Side-chain swaps in a nanobody against a Lactococcus methylase

The target is a methylase from Lactococcus: MILVNSAMMQKEIIELLEENGFKHTKKQGLKLFFETPTDDATTDAAMAKQLIKGSSFGAAVFFNVSVV

The starting nanobody, numbered sequentially rather than by an antibody scheme, is: EVQLVESGGGLVQPGRSLTLSCAASGFTVSKSVLGWYRQAPGKQRELVALIARLFTDYADSVKGRFTISRDNAKNSIYLQMNSLRPEDTALYYCAKIDWVPVGGRWGRYKYWGQGTQVTVSS

Predicted starting complex, target first:
Amino acid sequence: MILVNSAMMQKEIIELLEENGFKHTKKQGLKLFFETPTDDATTDAAMAKQLIKGSSFGAAVFFNVSVV
Amino acid sequence: EVQLVESGGGLVQPGRSLTLSCAASGFTVSKSVLGWYRQAPGKQRELVALIARLFTDYADSVKGRFTISRDNAKNSIYLQMNSLRPEDTALYYCAKIDWVPVGGRWGRYKYWGQGTQVTVSS
């Protein structure tokens, strides 16, 4: 499981990650929780970060990704 | 009905190449998460390569040697296997990965093909 903290573009982040094999499980304020596409959550967290950074909106979004 | 049919396996010498194919029906590969898995005798089935909409990923043991790809017009995925080694010998499966609810959480469910045998031997 990974946690994405972001105050902005939460719908866009959820849609982007779900299109790429992650599953949004819950939201707690700025915290978006996802199940990962593989059993290697550290690698999947790095992929989620790269996906968000590389998106059309990602350059303008302050966010972080952690394994939880 | 989801169906996955693998082909292209065989017996090859070490250092040679093979291309595996997986023809899919009942769903659209471009909108799905798919992977190649392998199972050697006496071992658990392991992920070899994953393809999602915007990224691919590989097991460490195959990085730089194997490439997963997708052909949306043929509704198929492929595994190009270069520089094959005896330890790559396995039954190779194509899988579609979905999310299903499991006891209040989400679990990965995999639809499997029948597999194609790859044997790397002198």

All structures and changes in binding described here are computed predictions, and none has been checked by measurement.

The first mutant puts R53Y into the starting design, our initial template. In the binder's CDR2, Arg53 lies against target Glu19, forms a salt bridge with it and makes a backbone hydrogen bond to target Asn20. As a result of R53Y, much of the predicted affinity is lost, and the swap is dropped. The mutant cannot be placed reliably on the target, but tyrosine has no charge to offer the glutamate, and its rigid ring may also fit poorly.

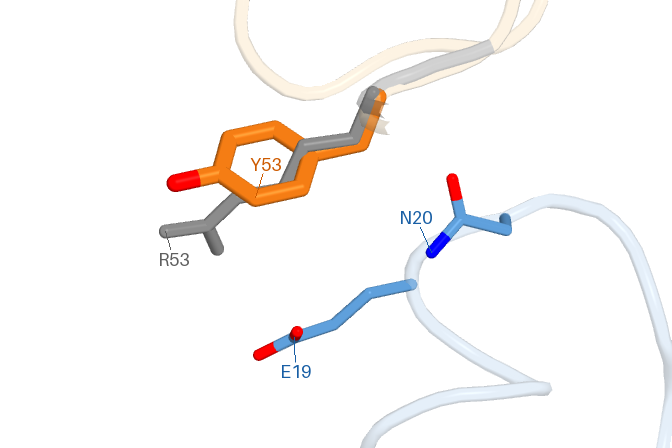
R53Y laid onto the template's pose beside target Glu19 and Asn20, with the old side chain gray, the new one orange and target residues blue. Each close-up shows one of several predicted models, with close polar atoms joined by dashes; the text follows the consensus of the predictions, so the two can differ.

Next comes V33L+L54F. Val33 in CDR1 grazes target Asn20 and Gly21, while Leu54 in CDR2 rests against target Asn20 and Leu51 and makes a backbone hydrogen bond to the former. This pair is likely a poorer binder than the template and is set aside. No dependable binding mode emerges. Both swaps add bulk, so crowding is plausible, though either could be responsible.

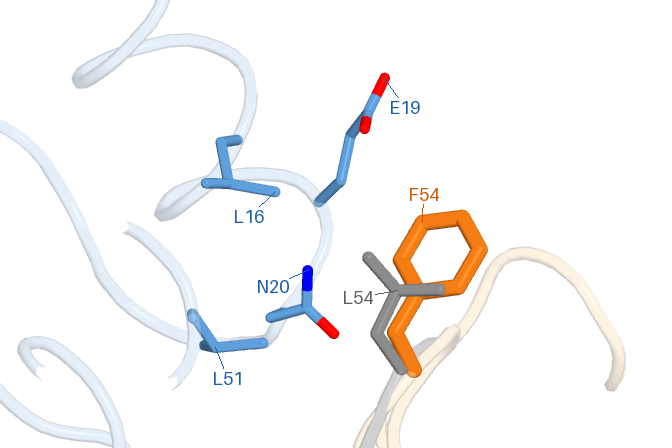
L54F laid onto the template's pose, with target Leu16, Glu19, Asn20 and Leu51.

L54R changes only that leucine, the neighbor of target Asn20 and Leu51. For L54R, predicted binding is far lower, so Leu54 stays. The new contacts are uncertain, but a long, charged side chain probably suits the nonpolar surface of target Leu51 much less than another leucine does.

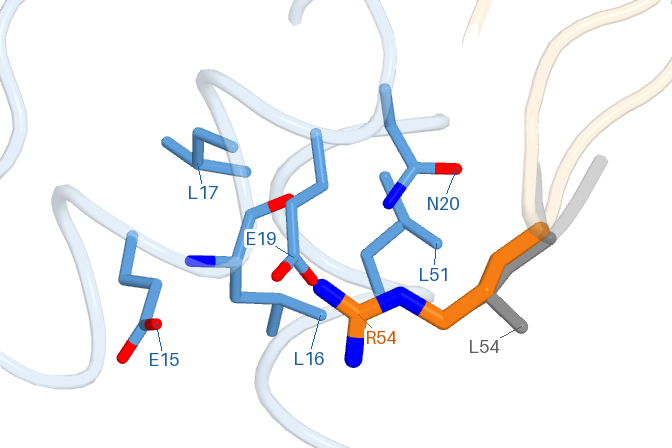
L54R laid onto the template's pose, with target residues including Leu16, Asn20 and Leu51.

R53K+W99F alters the partner of target Glu19 together with Trp99 in CDR3, which hydrogen-bonds to the backbone of target Gly21 and lies across Gly21, Lys23, Glu35 and Thr36. Compared with the template, the pair is predicted to bind far more loosely, and it is discarded. The modelled complex is too uncertain to read. Both swaps look conservative, yet phenylalanine lacks tryptophan's hydrogen-bond donor and lysine has less reach than arginine, and either difference could matter.

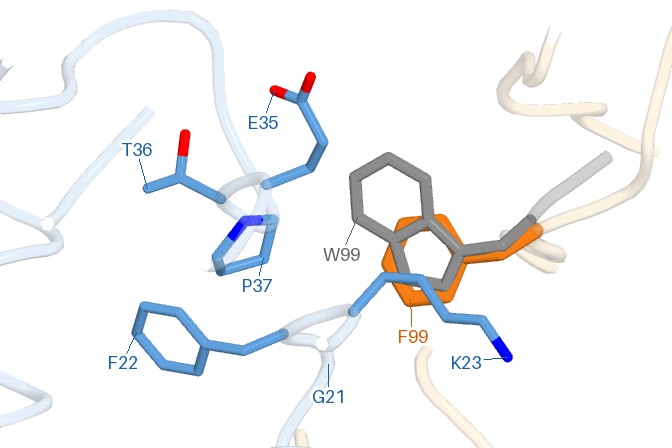
W99F laid onto the template's pose, with target residues including Gly21, Lys23, Glu35 and Thr36.

F55M+T56I changes two neighbors in CDR2. Phe55 sits against target Asn20, Met47 and Leu51, whereas Thr56 has no consistent contact. With these swaps, predicted affinity is gained, and the mutant becomes the template. Met55 stays against target Met47 and adds a backbone hydrogen bond to Asn20, while Ile56 brushes Met47. Binder Leu54 gives up its packing against Asn20. Flexible methionine may let the loop settle more comfortably, but the two swaps share the credit.

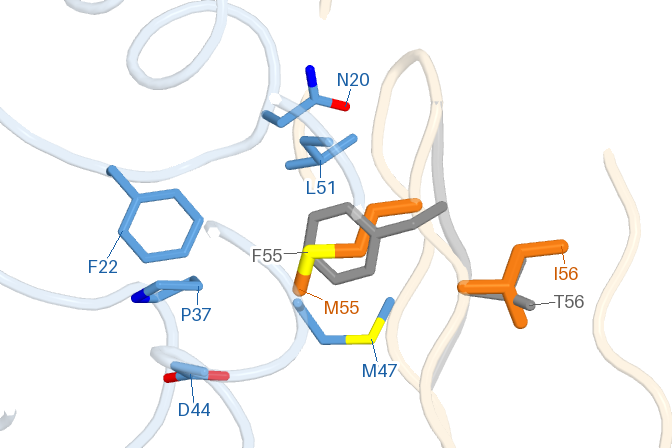
F55M+T56I, with target residues including Asn20, Met47 and Leu51.

M55K+R108W replaces the new methionine beside target Met47, along with Arg108 in CDR3. That arginine hydrogen-bonds to the backbone of target Thr36 and Thr38, lies along Pro37 and Thr38, and forms a salt bridge with Asp39. The mutant is likely a far poorer binder than the template and is not kept. It has no trustworthy pose. Placing a charge by a nonpolar patch and removing a salt bridge could both be costly.

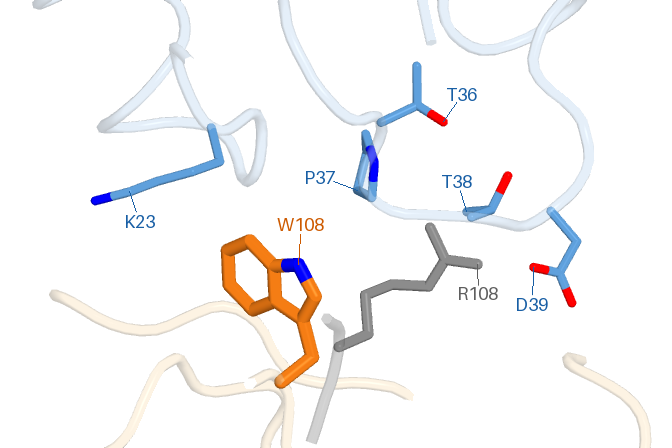
R108W laid onto the template's pose, with target Thr36, Pro37, Thr38 and Asp39.

L50T swaps a CDR2 leucine that leans on target Pro37. For L50T, computed binding is lower, and the template keeps Leu50. Thr50 makes no lasting contact, and the binder adopts a different pose. The shorter, more polar side chain probably cannot reach the proline to help hold the original orientation.

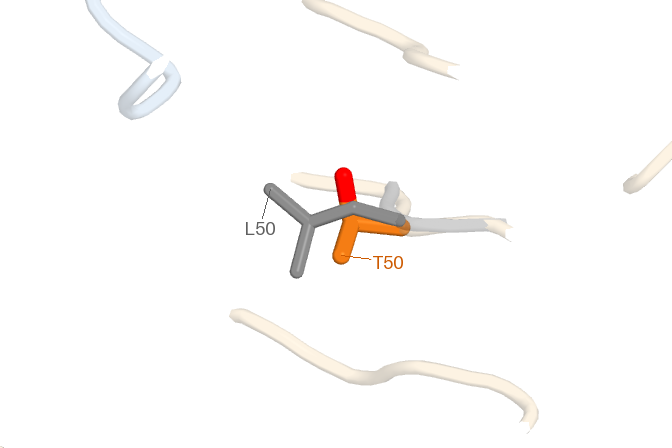
L50T, with the template laid onto the mutant's pose and no target residue close enough to draw.

A52V+R108D changes Ala52, tucked against target Asn20 in CDR2, and Arg108, the partner of target Asp39. Relative to the template, it produces far looser predicted binding and is rejected. No reliable structure shows why. Aspartate would be expected to repel Asp39, and valine may be too large for the alanine's space.

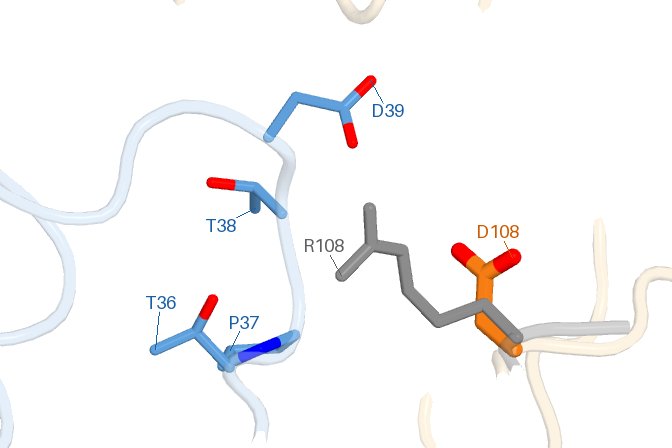
R108D laid onto the template's pose, with target Thr36 through Asp39.

P101L replaces a CDR3 proline that has no persistent contact with the target. As a result of P101L, modelled affinity is gained, and the swap joins F55M+T56I in the template. Leu101 has no persistent contact either, so the contacts do not explain the gain. Removing proline's backbone constraint might help the loop arrange itself.

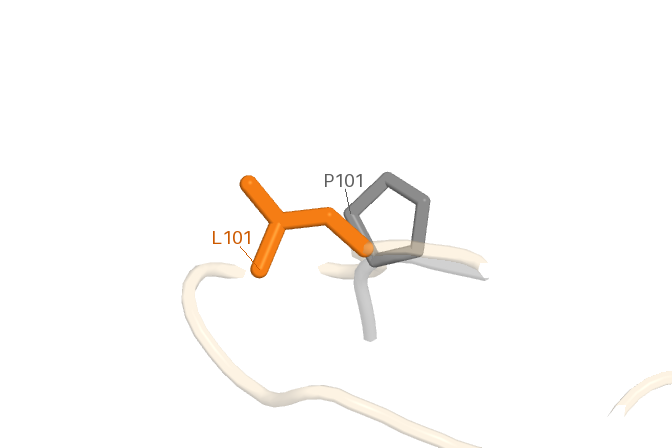
P101L, with no target residue near enough to be shown.

R108Y is a single swap at Arg108, which in this template bonds to the backbone of target Thr36, runs along Pro37 and Thr38, and pairs with Asp39. It likely makes a far poorer binder, so the arginine remains. Although the mutant's placement is unresolved, this result isolates position 108 and suggests that a neutral ring cannot substitute for a flexible, positive side chain.

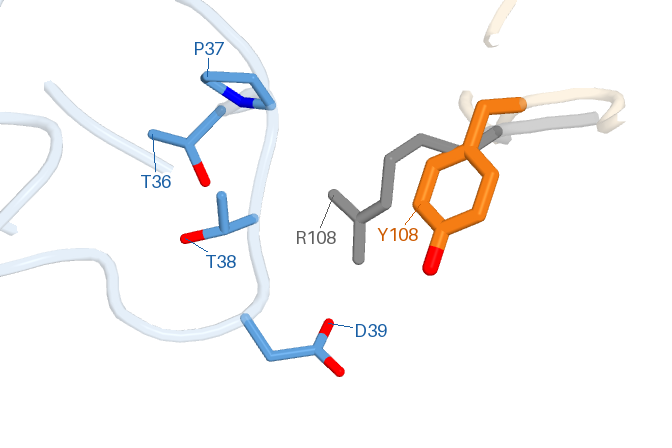
R108Y laid onto the template's pose, with target Thr36 through Asp39.

A52G+R108Y combines the same swap with removal of the binder's methyl group next to target Asn20. For this pair, predicted binding is far lower, and the template is unchanged. The binder takes another pose, with Gly52 skimming target Gln50. Tyr108 meets target Thr38, Thr43, Asp44 and Met47 and hydrogen-bonds to Asp44. These contacts apparently fail to repay the loss of the original arrangement, so a well-connected residue need not mean a better design.

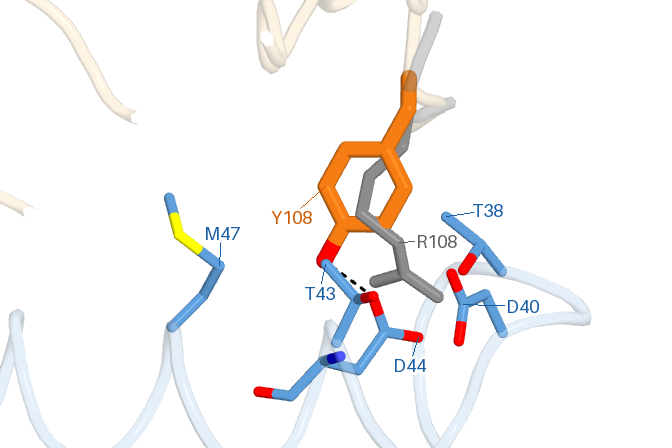
R108Y, with the template laid onto the mutant's pose near target Thr38, Asp40, Thr43, Asp44 and Met47.

W106I changes a CDR3 tryptophan that now covers Lys23 and Thr25 on a target strand. Compared with the template, it gives far looser computed binding and is dropped. Ile106 still meets Lys23 but loses Thr25. Being hydrophobic seems insufficient here, and the broad, flat ring is probably what counts.

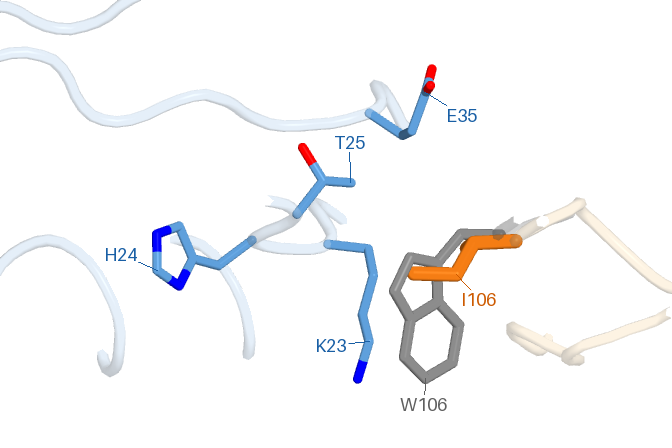
W106I, with target Lys23, His24, Thr25 and Glu35.

W106S puts a small polar residue in place of that same ring over target Lys23 and Thr25. As a result, a great deal of predicted affinity is lost, and Trp106 is retained. Serine only skims the two residues, and binder Trp99 loses a contact with target Phe22. This again suggests that the strand needs a large covering surface.

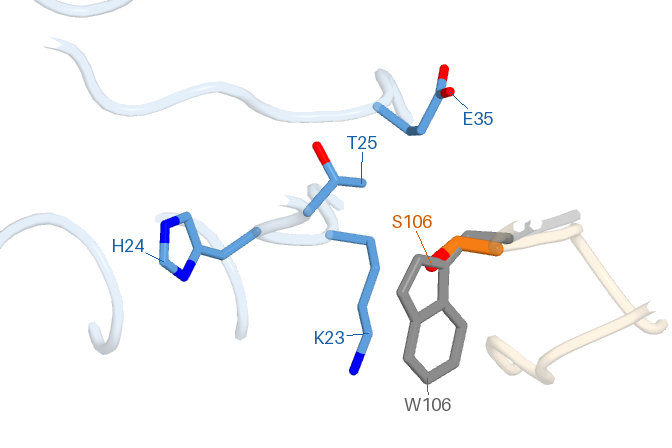
W106S, with target Lys23, His24, Thr25 and Glu35.

D57T replaces a CDR2 aspartate that sits close to target Asp44. The mutant is likely a far better binder than the template, and it takes over that role. Thr57 makes only glancing contact with target Thr43, Asp44 and Met47. Elsewhere, binder Met55 gains contact with target Phe22, and binder Val33 loses contact with target Gly21. Since threonine adds so little surface, the benefit probably comes from ending the repulsion between two negative charges.

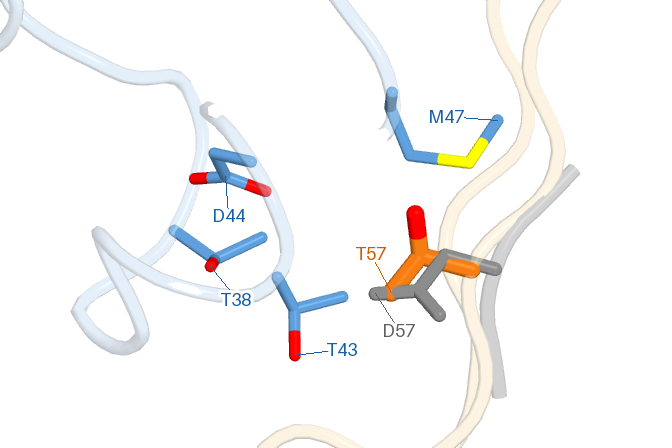
D57T, with target Thr38, Thr43, Asp44 and Met47.

W99F+W106E swaps Trp99, which bonds to the backbone of target Gly21 and touches Lys23, Glu35 and Thr36, and Trp106, which covers target Lys23 and Thr25. For this mutant, modelled binding is far lower, and neither swap is kept. Both new residues retain those neighbors, but the bond to Gly21 disappears. Binder Leu54 and Met55 lose target Leu51 and Phe22 respectively, although binder Arg108 gains hydrogen bonds to target Thr36 and Thr38. Smaller side chains can apparently touch the same residues without serving as well, though the cost cannot be divided between the swaps.

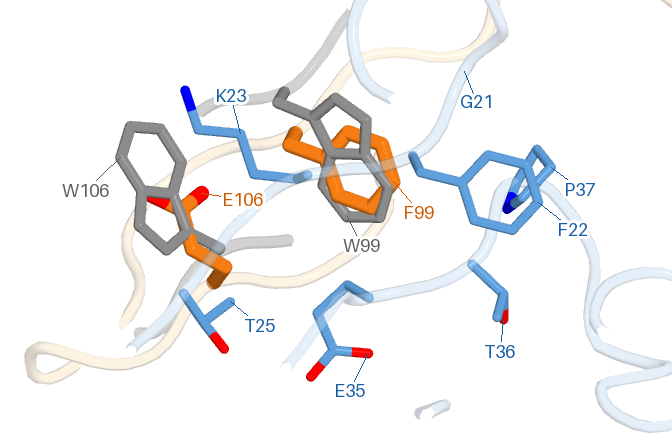
W99F+W106E, with target residues including Gly21, Lys23, Thr25, Glu35 and Thr36.

T57R+R108G places an arginine where Thr57 brushes target Thr43, Asp44 and Met47, and removes the one spanning target Thr36 to Asp39. Against the template, it produces looser predicted binding and is set aside. Arg57 forms salt bridges with target Asp40 and Asp44, hydrogen-bonds to Thr38 and rests on Thr43 and Met47, while Gly108 holds no stable contact. Binder Val33 regains target Gly21, and binder Met55 loses target Phe22. The new salt bridges may partly offset the missing Arg108, but T57R is not tested alone.

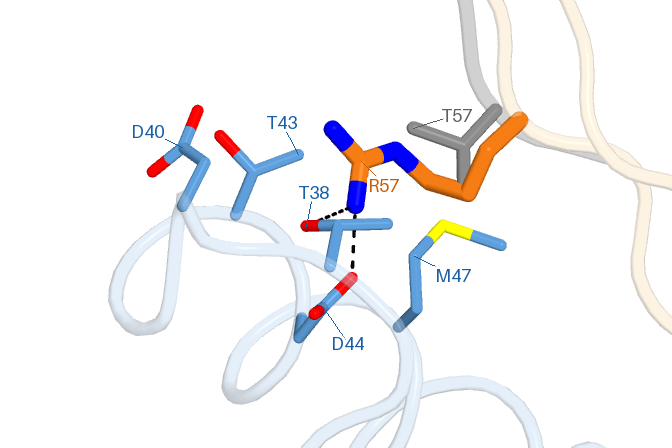
T57R, with target Thr38, Asp40, Thr43, Asp44 and Met47.

R53N+I56W changes the arginine paired with target Glu19 and the isoleucine at the edge of target Met47. With these swaps, predicted affinity is lost, so the template stands. Asn53 keeps the contact with Glu19 and the backbone bond to target Asn20, but not the salt bridge. Trp56 still only grazes Met47. The missing charge pair is the likeliest cause, though the tryptophan may contribute.

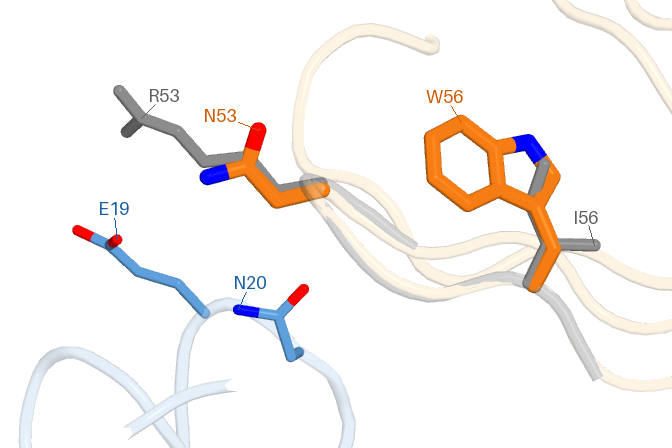
R53N+I56W, with target Glu19 and Asn20.

L50Y+R108K replaces Leu50, now in light contact with target Pro37 and Thr38, and Arg108, still paired with target Asp39. Its binding is likely on par with the template, which is retained. Lys108 preserves the salt bridge and bonds to the backbone of target Thr36 and Pro37. Tyr50 lies against Pro37 and Thr38 and bonds to the backbone of target Asn20, while binder Arg53 loses its own bond to that residue. Keeping the positive charge probably makes the swap at 108 tolerable, although Tyr50 could be masking a cost.

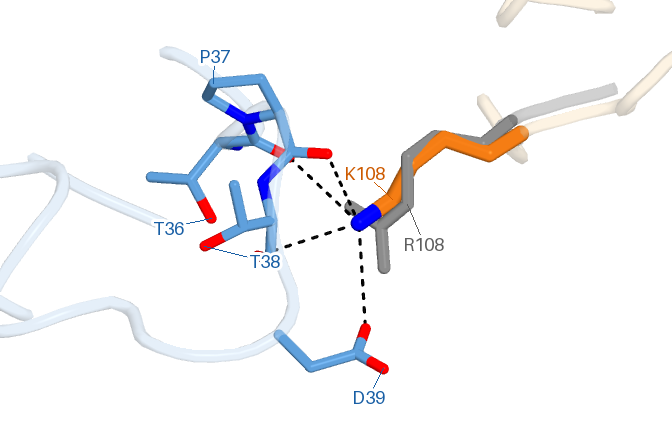
R108K, with target Thr36, Pro37, Thr38 and Asp39.

The best design overall carries F55M+T56I+D57T+P101L. It has a confidently modelled interface and is predicted to bind far better than the start. Its sequence is: EVQLVESGGGLVQPGRSLTLSCAASGFTVSKSVLGWYRQAPGKQRELVALIARLMITYADSVKGRFTISRDNAKNSIYLQMNSLRPEDTALYYCAKIDWVLVGGRWGRYKYWGQGTQVTVSS

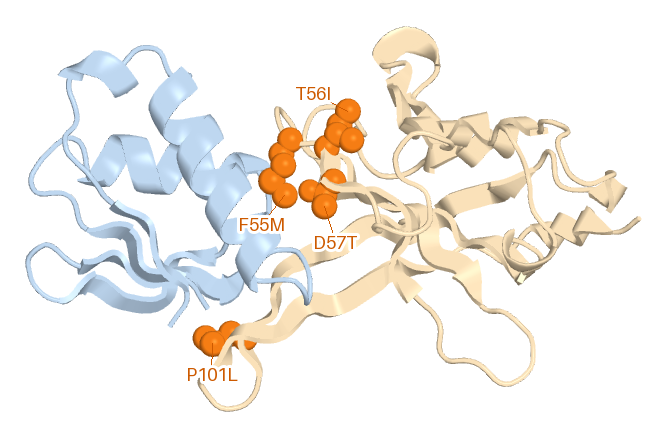
The whole final complex, with the target pale blue, the binder pale orange and the side chains that differ from the start as orange spheres.

The predictions favor a binder that holds this target with both CDR2 and CDR3. In CDR3, they favor tryptophans at 99 and 106 to cover the strands around target Lys23, with Trp99 also bonding to the backbone of target Gly21. Position 108 calls for a long, positive side chain facing target Asp39: arginine, or lysine when accompanied by Tyr50. Leucine is preferred to proline at 101, for reasons the contacts do not reveal.

In CDR2, they favor Arg53 opposite target Glu19, backbone hydrogen bonds from positions 53 to 55 to target Asn20, and nonpolar Leu54 and Met55, accompanied by Ile56, by target Met47 and Leu51. Ala52 and framework Leu47 complete the interface at target Asn20 and Thr38, though neither is varied alone. The things to avoid are a negative charge at 57 beside target Asp44, loss of the positive charge at 53 or 108, arginine at 54, a short polar residue at 50, and smaller replacements for either tryptophan.